# Side-chain preferences at a nanobody interface with YcfA

The target is YcfA, a predicted bacterial RNA-binding protein of the HicA-like mRNA interferase family, with the sequence: MSPKRPTETPKEVIRRLLADGWTERRGKGDHRNFVKPGHGVVTVDTGVREIPIGTLRNIYRVAGWPW

The starting binder is a 126-residue nanobody: QVQLVESGGGLVQAGDSLRLSCAASGRIQSFIAVAWFRQAPGKEREFVAAILIDEDDTYYADSVRGRFTISKDNAKNTVNLRMNSLKSEDTAIYYCAALGNAGAFIIEDEEDYDYWGQGTQVTVSS

Computed backbone of the complex, before any changes:
């Protein structure tokens, strides 16, 4: 039985984005937007308890973080 | 089902200006981003410009920065691309693309956009 990939919360992901040099831009509702030159835009839905695994993988891809 | 329709293309002379419009069947405020891409004959489609709908933040390819301006018009429900100082190198089919939902995206990456128009031809003669 392979270990499941741990889930992550919006707060954890936002903390890592800020530490990695992402700058917050104004978002909409529960969505907070982060930008970094040479990467892209990450939108984090703070209205969820845990970020869905597919969304989290996409955040890692855009941020250039090893999955 | 979201539909995007581009308009405003045509044949112009180098140095001229053109204004492209992208009309959406739904409200543009429902999108996260709208972008313009272009494809010149024999080349890959490339990013031109994008706007984050709620933030009004704009992004441009280096080749068009300072000459092109992307903007939104809430009253007309369009996203527009004003193209100044056109060059023969700007000759291409211009596509509007929109992003409805995403947790993350690369603003220049066409694979991240959900909805696409059929394109409008811009031809710049010297």
């Amino acid at each position: 039985m392979s270990p499941k990939r741990p889930t992550e919360t919006p707060k954890e992901v936002i903390r890592r984005l800020l530490a990695d040099g992402w700058t917050e831009r104004r978002g909409k509702g529960d969505h907070r937007n982060f930008v970094k030159p040479g990467h892209g835009v990450v939108t984090v839905d703070t209205g969820v308890r845990e970020i869905p695994i597919g969304t989290l993988r996409n955040i890692y891809r855009v941020a250039g973080w090893p999955w | 089902q979201v539909q995007l329709v581009e308009s405003g293309g045509g044949l112009v002379q180098a140095g001229d200006s053109l204004r492209l419009s992208c009309a959406a069947s739904g409200r543009i405020q429902s999108f996260i981003a709208v972008a313009w891409f272009r494809q010149a004959p024999g080349k890959e489609r490339e990013f031109v410009a994008a706007i984050l709908i709620d933030e009004d933040d704009t992004y441009y390819a280096d080749s068009v920065r300072g000459r092109f301006t992307i903007s939104k018009d809430n009253a007309k429900n369009t996203v527009n691309l004003r193209m100044n100082s056109l060059k023969s190198e700007d000759t291409a089919i211009y596509y509007c693309a929109a992003l409805g939902n995403a947790g993350a995206f690369i603003i220049e990456d066409e694979e991240d956009y959900d909805y696409w128009g059929q394109g409008t031809q811009v031809t710049v003669s010297s």

Residues are numbered sequentially along each chain, without an antibody numbering scheme. All structures and binding effects are computational estimates that would need to be confirmed by experiment.

The site spans a target loop (R25 to K28), a sheet that includes N33 and V41 to T43, and a helical face running from T55 to V62. In the starting model, the binder's CDR3 pairs its backbone with the sheet and rests against the helix, while CDR2 reaches the loop. Every mutation is in the binder, and each mutant is built on the running best, initially the starting design.

## CDR3 between sheet and helix

The first mutation, G103S, replaces a glycine whose contact is a backbone hydrogen bond with target T43. Carrying G103S, the binder is predicted to bind better than the starting design. Serine keeps the backbone bond, lies against target T55 and adds a hydrogen bond to target N58. Its small polar side chain probably ties the helix to a residue already anchored on the sheet. G103S is carried forward.

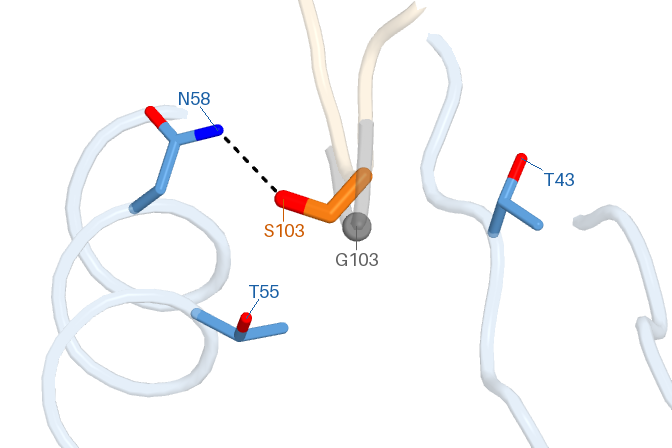
G103S beside target T43, T55 and N58, with the old side chain in gray, the new one in orange and target residues in blue. In every panel, a dashed line is a polar contact in that particular model; only those that persist from model to model count as bonds in the text.

S103G/I106A/I107V removes that serine and shortens two isoleucines, I106 on target V62 and I107 on target V41. This variant's affinity is estimated to be lower than that of the running best. No reliable pose emerges, so its contacts cannot be read. The reversion presumably surrenders what serine gained, and the shorter side chains may add to the cost.

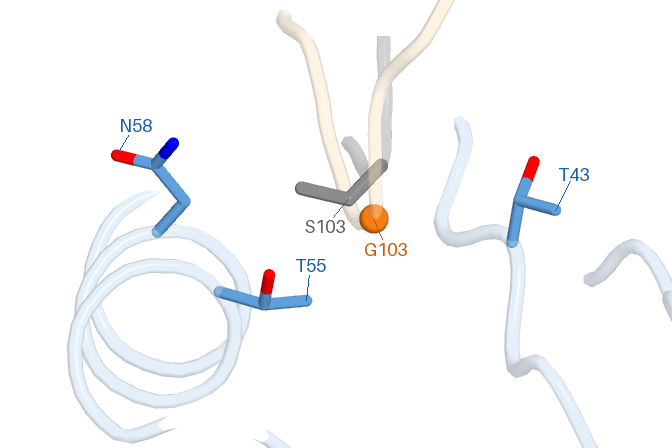
S103G with target T43, T55 and N58.

S103Q/I106T/D112L again alters the contacts with target T55, N58 and V62, and also replaces the aspartate that forms a salt bridge with target R61. Compared with the running best, it is predicted to reduce affinity sharply. The binder's placement is uncertain. Leucine cannot form the salt bridge and threonine offers less hydrophobic surface, but their effects cannot be separated from that of the longer glutamine.

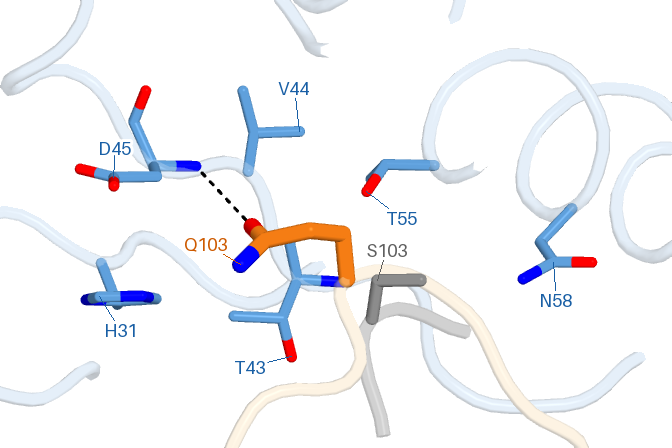
S103Q among target H31, T43, V44, D45, T55 and N58.

## CDR2 and the target sheet

L52I/Y59L changes a leucine resting on target V41 and a tyrosine that only grazes target V35. With these mutations, the binder is expected to bind worse than the running best. The model settles on no dependable pose. Isoleucine branches closer to the backbone than leucine and may fit differently, although losing the aromatic ring could equally be responsible.

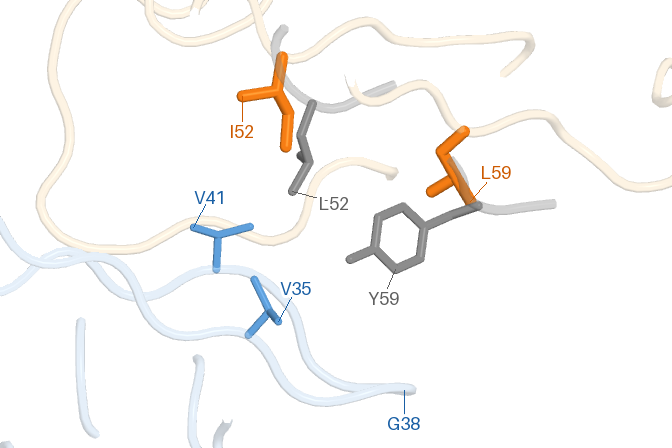
L52I/Y59L with target V35, G38 and V41.

Y59V changes only the tyrosine at the margin of target V35. The variant's affinity is estimated to be lower than that of the running best, again without a trustworthy pose. So faint a contact does not explain the result. Since both mutants lacking Y59 decline, the ring may help support the binder's own structure.

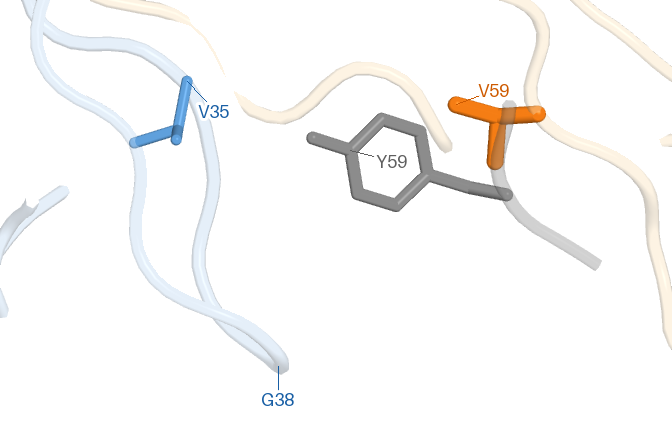
Y59V with target V35 and G38.

## The centre of CDR3 and its neighbours

D54W/A104N/F105W affects three contact points. D54 forms a salt bridge with target K28. A104 nestles among target V42, N58, I59 and V62, with a backbone hydrogen bond to N58, while F105 both pairs with the backbone of target V41 and leans on it. The combination is predicted to reduce affinity greatly, and its geometry is unresolved. Asparagine probably suits the tight, largely hydrophobic recess around A104 poorly, though either tryptophan could also interfere.

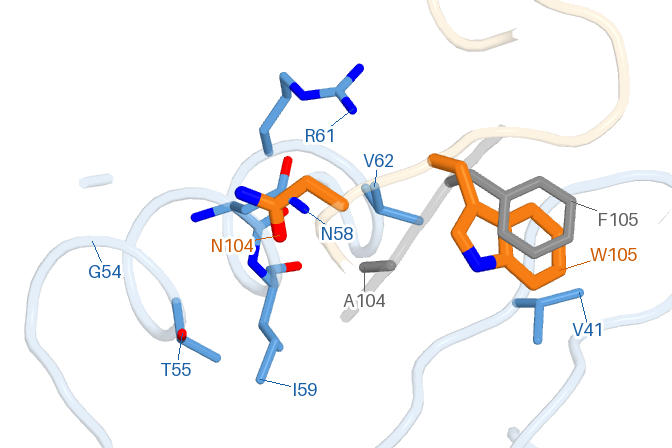
A104N/F105W laid onto the earlier design's pose, with target V41, T55, N58, I59, R61 and V62.

L52N/A104L changes the same enclosed alanine, together with the leucine on target V41. Carrying this pair, the binder is predicted to bind far worse than the running best, and it cannot be placed with confidence. Leucine is hydrophobic, so the two A104 mutants together suggest a limit on size. That inference is tentative, because L52N also makes a nonpolar contact polar.

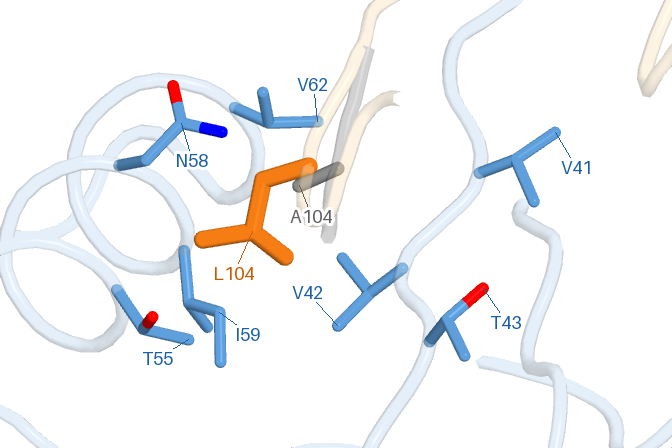
A104L laid onto the earlier design's pose, among target V41, V42, T43, T55, N58, I59 and V62.

S103Y/I107R replaces the serine bonded to target N58 and the isoleucine against target V41. Its affinity is estimated to be lower than that of the running best. The structure is too uncertain to assign contacts. A tyrosine ring is unlikely to reproduce serine's short hydrogen bond, and arginine would bring charge to a nonpolar patch.

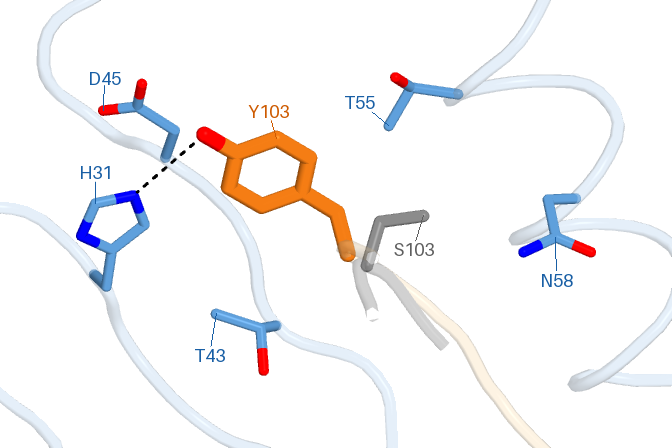
S103Y with target H31, T43, D45, T55 and N58.

F105I/I107N changes two residues that both lie against target V41. Relative to the running best, it is predicted to reduce affinity severely, and no convincing pose is found. Losing an aromatic ring and a hydrophobic neighbour together plausibly leaves the valine poorly covered.

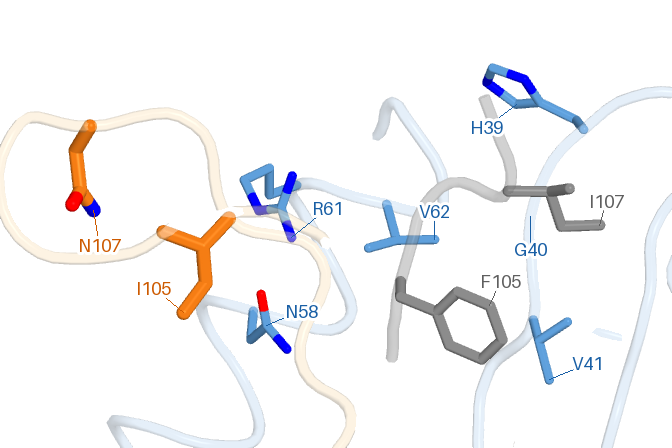
F105I/I107N laid onto the earlier design's pose, with target H39, G40, V41, N58, R61 and V62.

## The target loop and the V41 and V62 surfaces

F31D/D54L replaces a CDR1 phenylalanine with no persistent target contact and the aspartate paired with target K28. With both mutations, the binder is modelled to bind better than the running best. Binder D31 makes no stable contact either, whereas L54 lies along target R26, G27 and K28. Arginine and lysine have long nonpolar stems, and packing against them may be worth more than an exposed salt bridge, although F31D could contribute indirectly. Both mutations are kept.

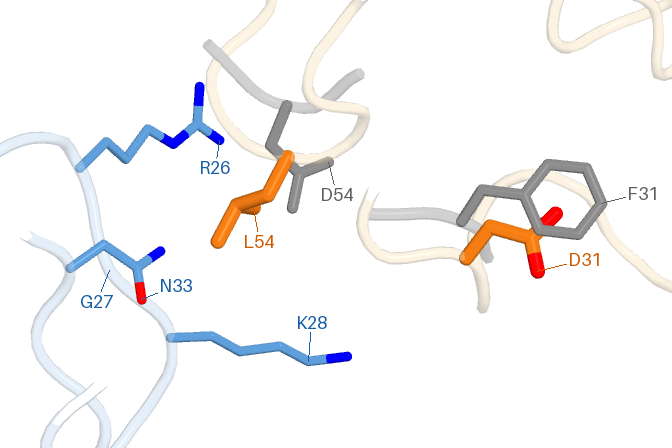
F31D/D54L with target R26, G27, K28 and N33.

F105Y/I106N adds a hydroxyl to the ring on target V41 and replaces the isoleucine that now touches target H39 and V62. This variant's affinity is estimated to be far lower than that of the running best. No pose is well supported. Both mutations add polarity, and this mutant alone cannot distinguish their effects.

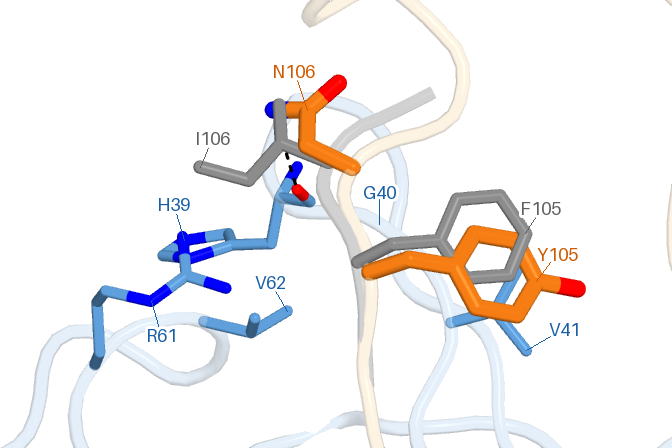
F105Y/I106N with target H39, G40, V41, R61 and V62.

I106N alone changes the contact with target H39 and V62 while retaining F105. It is predicted to reduce affinity greatly compared with the running best. The asparagine merely brushes target H39, G40 and V62, probably because an amide is a poor partner for this nonpolar surface. I106N is thus sufficient for a large predicted loss, and could account for the preceding result.

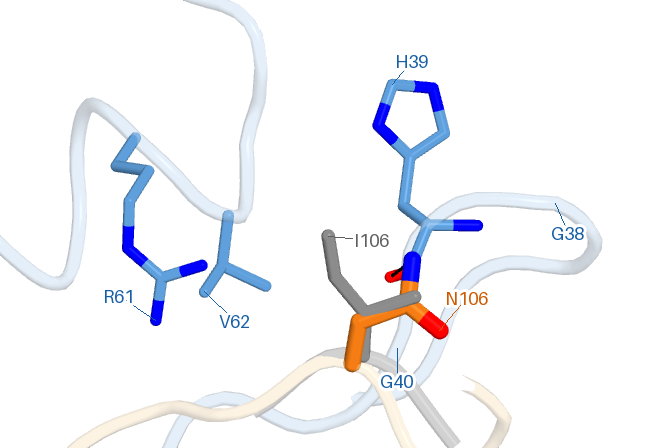
I106N with target G38, H39, G40, R61 and V62.

E55I/N101D/F105Y changes a glutamate that lies on target R26 and hydrogen-bonds to target N33, an asparagine without lasting target contact, and the ring on target V41. Carrying all three, the binder is predicted to bind better than the running best. Binder I55 settles against target R25 and N33, D101 makes no regular contact, and Y105 keeps both interactions with V41. Meanwhile, L52 leaves target V41 and L54 leaves target G27. Nonpolar packing by the loop may again help, but no mutation is isolated. All three are carried forward.

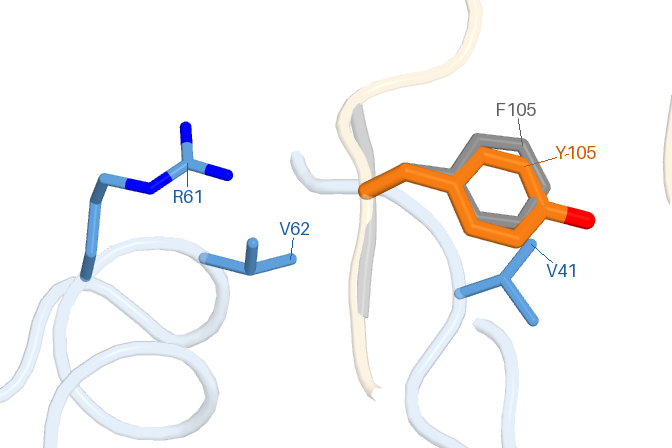
F105Y with target V41, R61 and V62.

S103Y/Y105F replaces the serine bonded to target T43 and N58 and removes the hydroxyl from the ring on target V41. Its affinity is estimated to be lower than that of the running best. Y103 keeps the backbone bond and touches target H31, T43 and T55, but lacks the hydrogen bond to N58. F105 retains the V41 interactions, and L52 regains contact there. The added packing apparently cannot replace serine's fit, which agrees with the decline of every mutant that gives up S103.

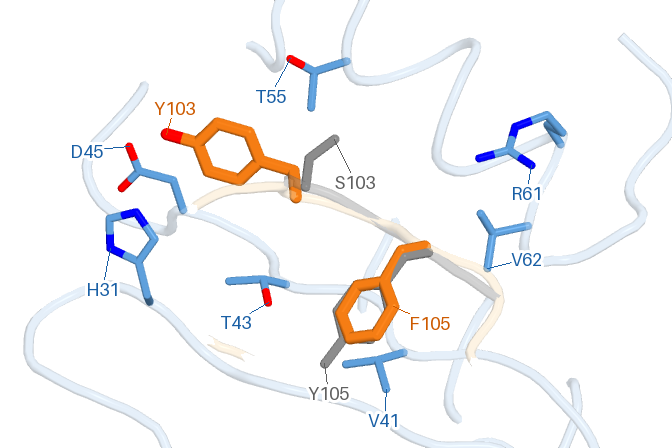
S103Y/Y105F with target H31, V41, T43, D45, T55, R61 and V62.

Y105G/I106Q alters the residues covering target V41 and V62. The pair is predicted to reduce affinity steeply. Glycine preserves the backbone bond to V41 but has no side chain to pack, and glutamine still reaches V62. Binder I32 and L52 come against V41, and S103 gains a hydrogen bond to the backbone of target T55. These additions seemingly cannot offset losing the ring and placing an amide on V62.

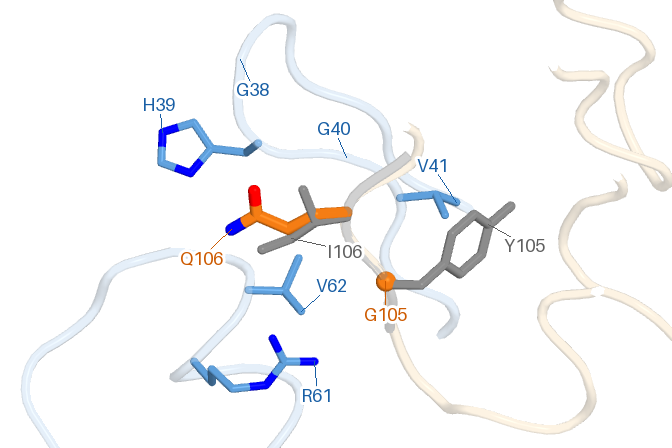
Y105G/I106Q with target G38, H39, G40, V41, R61 and V62.

## The margins of the interface

L99I/I107V changes a leucine with no consistent target contact and the isoleucine against target G40 and V41. With this pair, the binder is expected to bind better than the running best. I99 forms no sustained contact, and V107 only skims target H39, G40 and V41. The contacts do not explain the gain, which might reflect the conformation of CDR3. Both mutations are retained, and the result suggests that I107V was not the main liability in S103G/I106A/I107V.

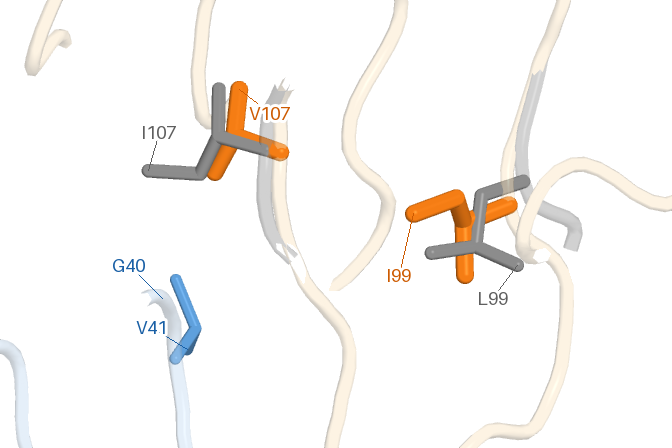
L99I/I107V with target G40 and V41.

S30Q/Y105F changes a CDR1 serine that has no stable target contact and the tyrosine on target V41. The variant's affinity is estimated to be close to that of the running best, which stays unchanged. Q30 gains no steady contact, and F105 reproduces both V41 interactions. The hydroxyl therefore seems dispensable, which also points to S103Y as the likelier cause of the decline in S103Y/Y105F.

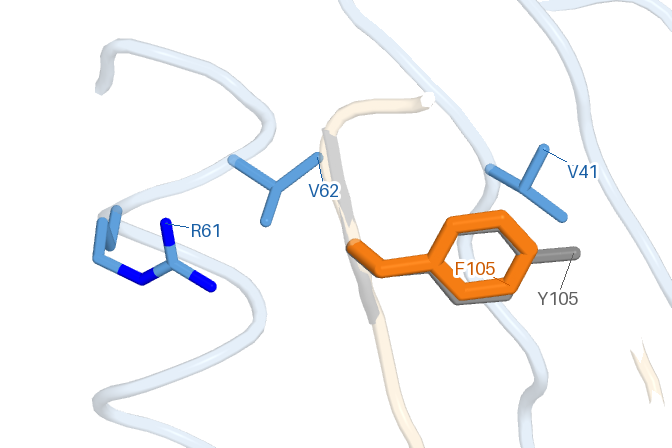
Y105F with target V41, R61 and V62.

Q29A/L54V shortens a glutamine, which no longer holds its initial bond to target K28, and the leucine that lies on target R26 and G27 with a backbone hydrogen bond to R26. Compared with the running best, it is predicted to enhance affinity. A29 makes no lasting contact, and V54 keeps only the packing on G27. The contacts offer no clear explanation, though a compact side chain may fit the loop more easily. Both mutations are kept.

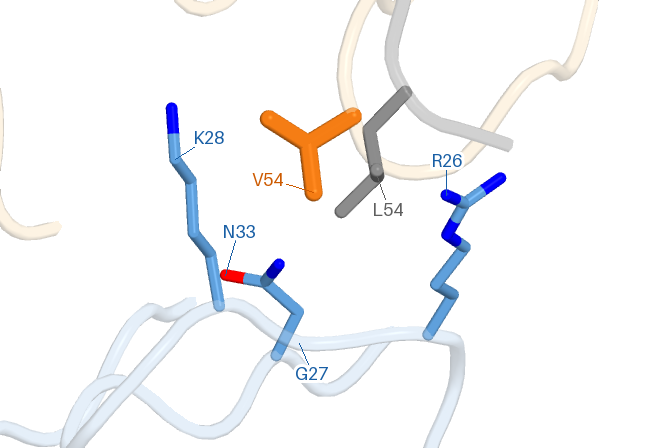
L54V with target R26, G27, K28 and N33.

## What the target asks of a binder

The best design overall carries Q29A/F31D/D54V/E55I/L99I/N101D/G103S/F105Y/I107V. It is predicted to bind far better than the starting design, with a confidently modelled interface.

Its sequence is: QVQLVESGGGLVQAGDSLRLSCAASGRIASDIAVAWFRQAPGKEREFVAAILIVIDDTYYADSVRGRFTISKDNAKNTVNLRMNSLKSEDTAIYYCAAIGDASAYIVEDEEDYDYWGQGTQVTVSS

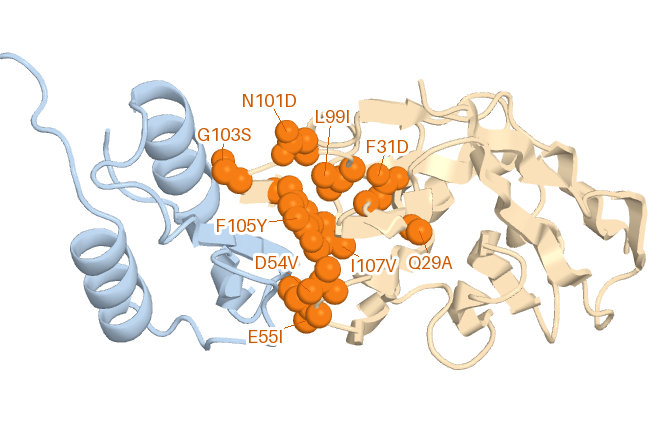
The final complex, with the target in pale blue, the binder in pale orange and side chains that differ from the start as orange spheres.

The predictions favor an interface centred on binder positions 103 to 106, held to target T43 and V41 by backbone hydrogen bonds. They prefer serine at 103 to reach target N58, alanine at 104 to fill the recess between sheet and helix, phenylalanine or tyrosine at 105 to cover target V41, and hydrophobic isoleucine at 106 against target V62. Single mutations support the choices at 103 and 106, while the other two rest on combined changes.

Near the target loop, the favored designs place aliphatic residues at binder positions 54 and 55. They retain the salt bridges from binder D57 to target R25 and from D112 to target R61, although neither is tested alone. The predictions argue against bulk at 103 or 104, polar residues at 106, loss of the ring at 105 or 59, and, less certainly, polar or charged residues at 107.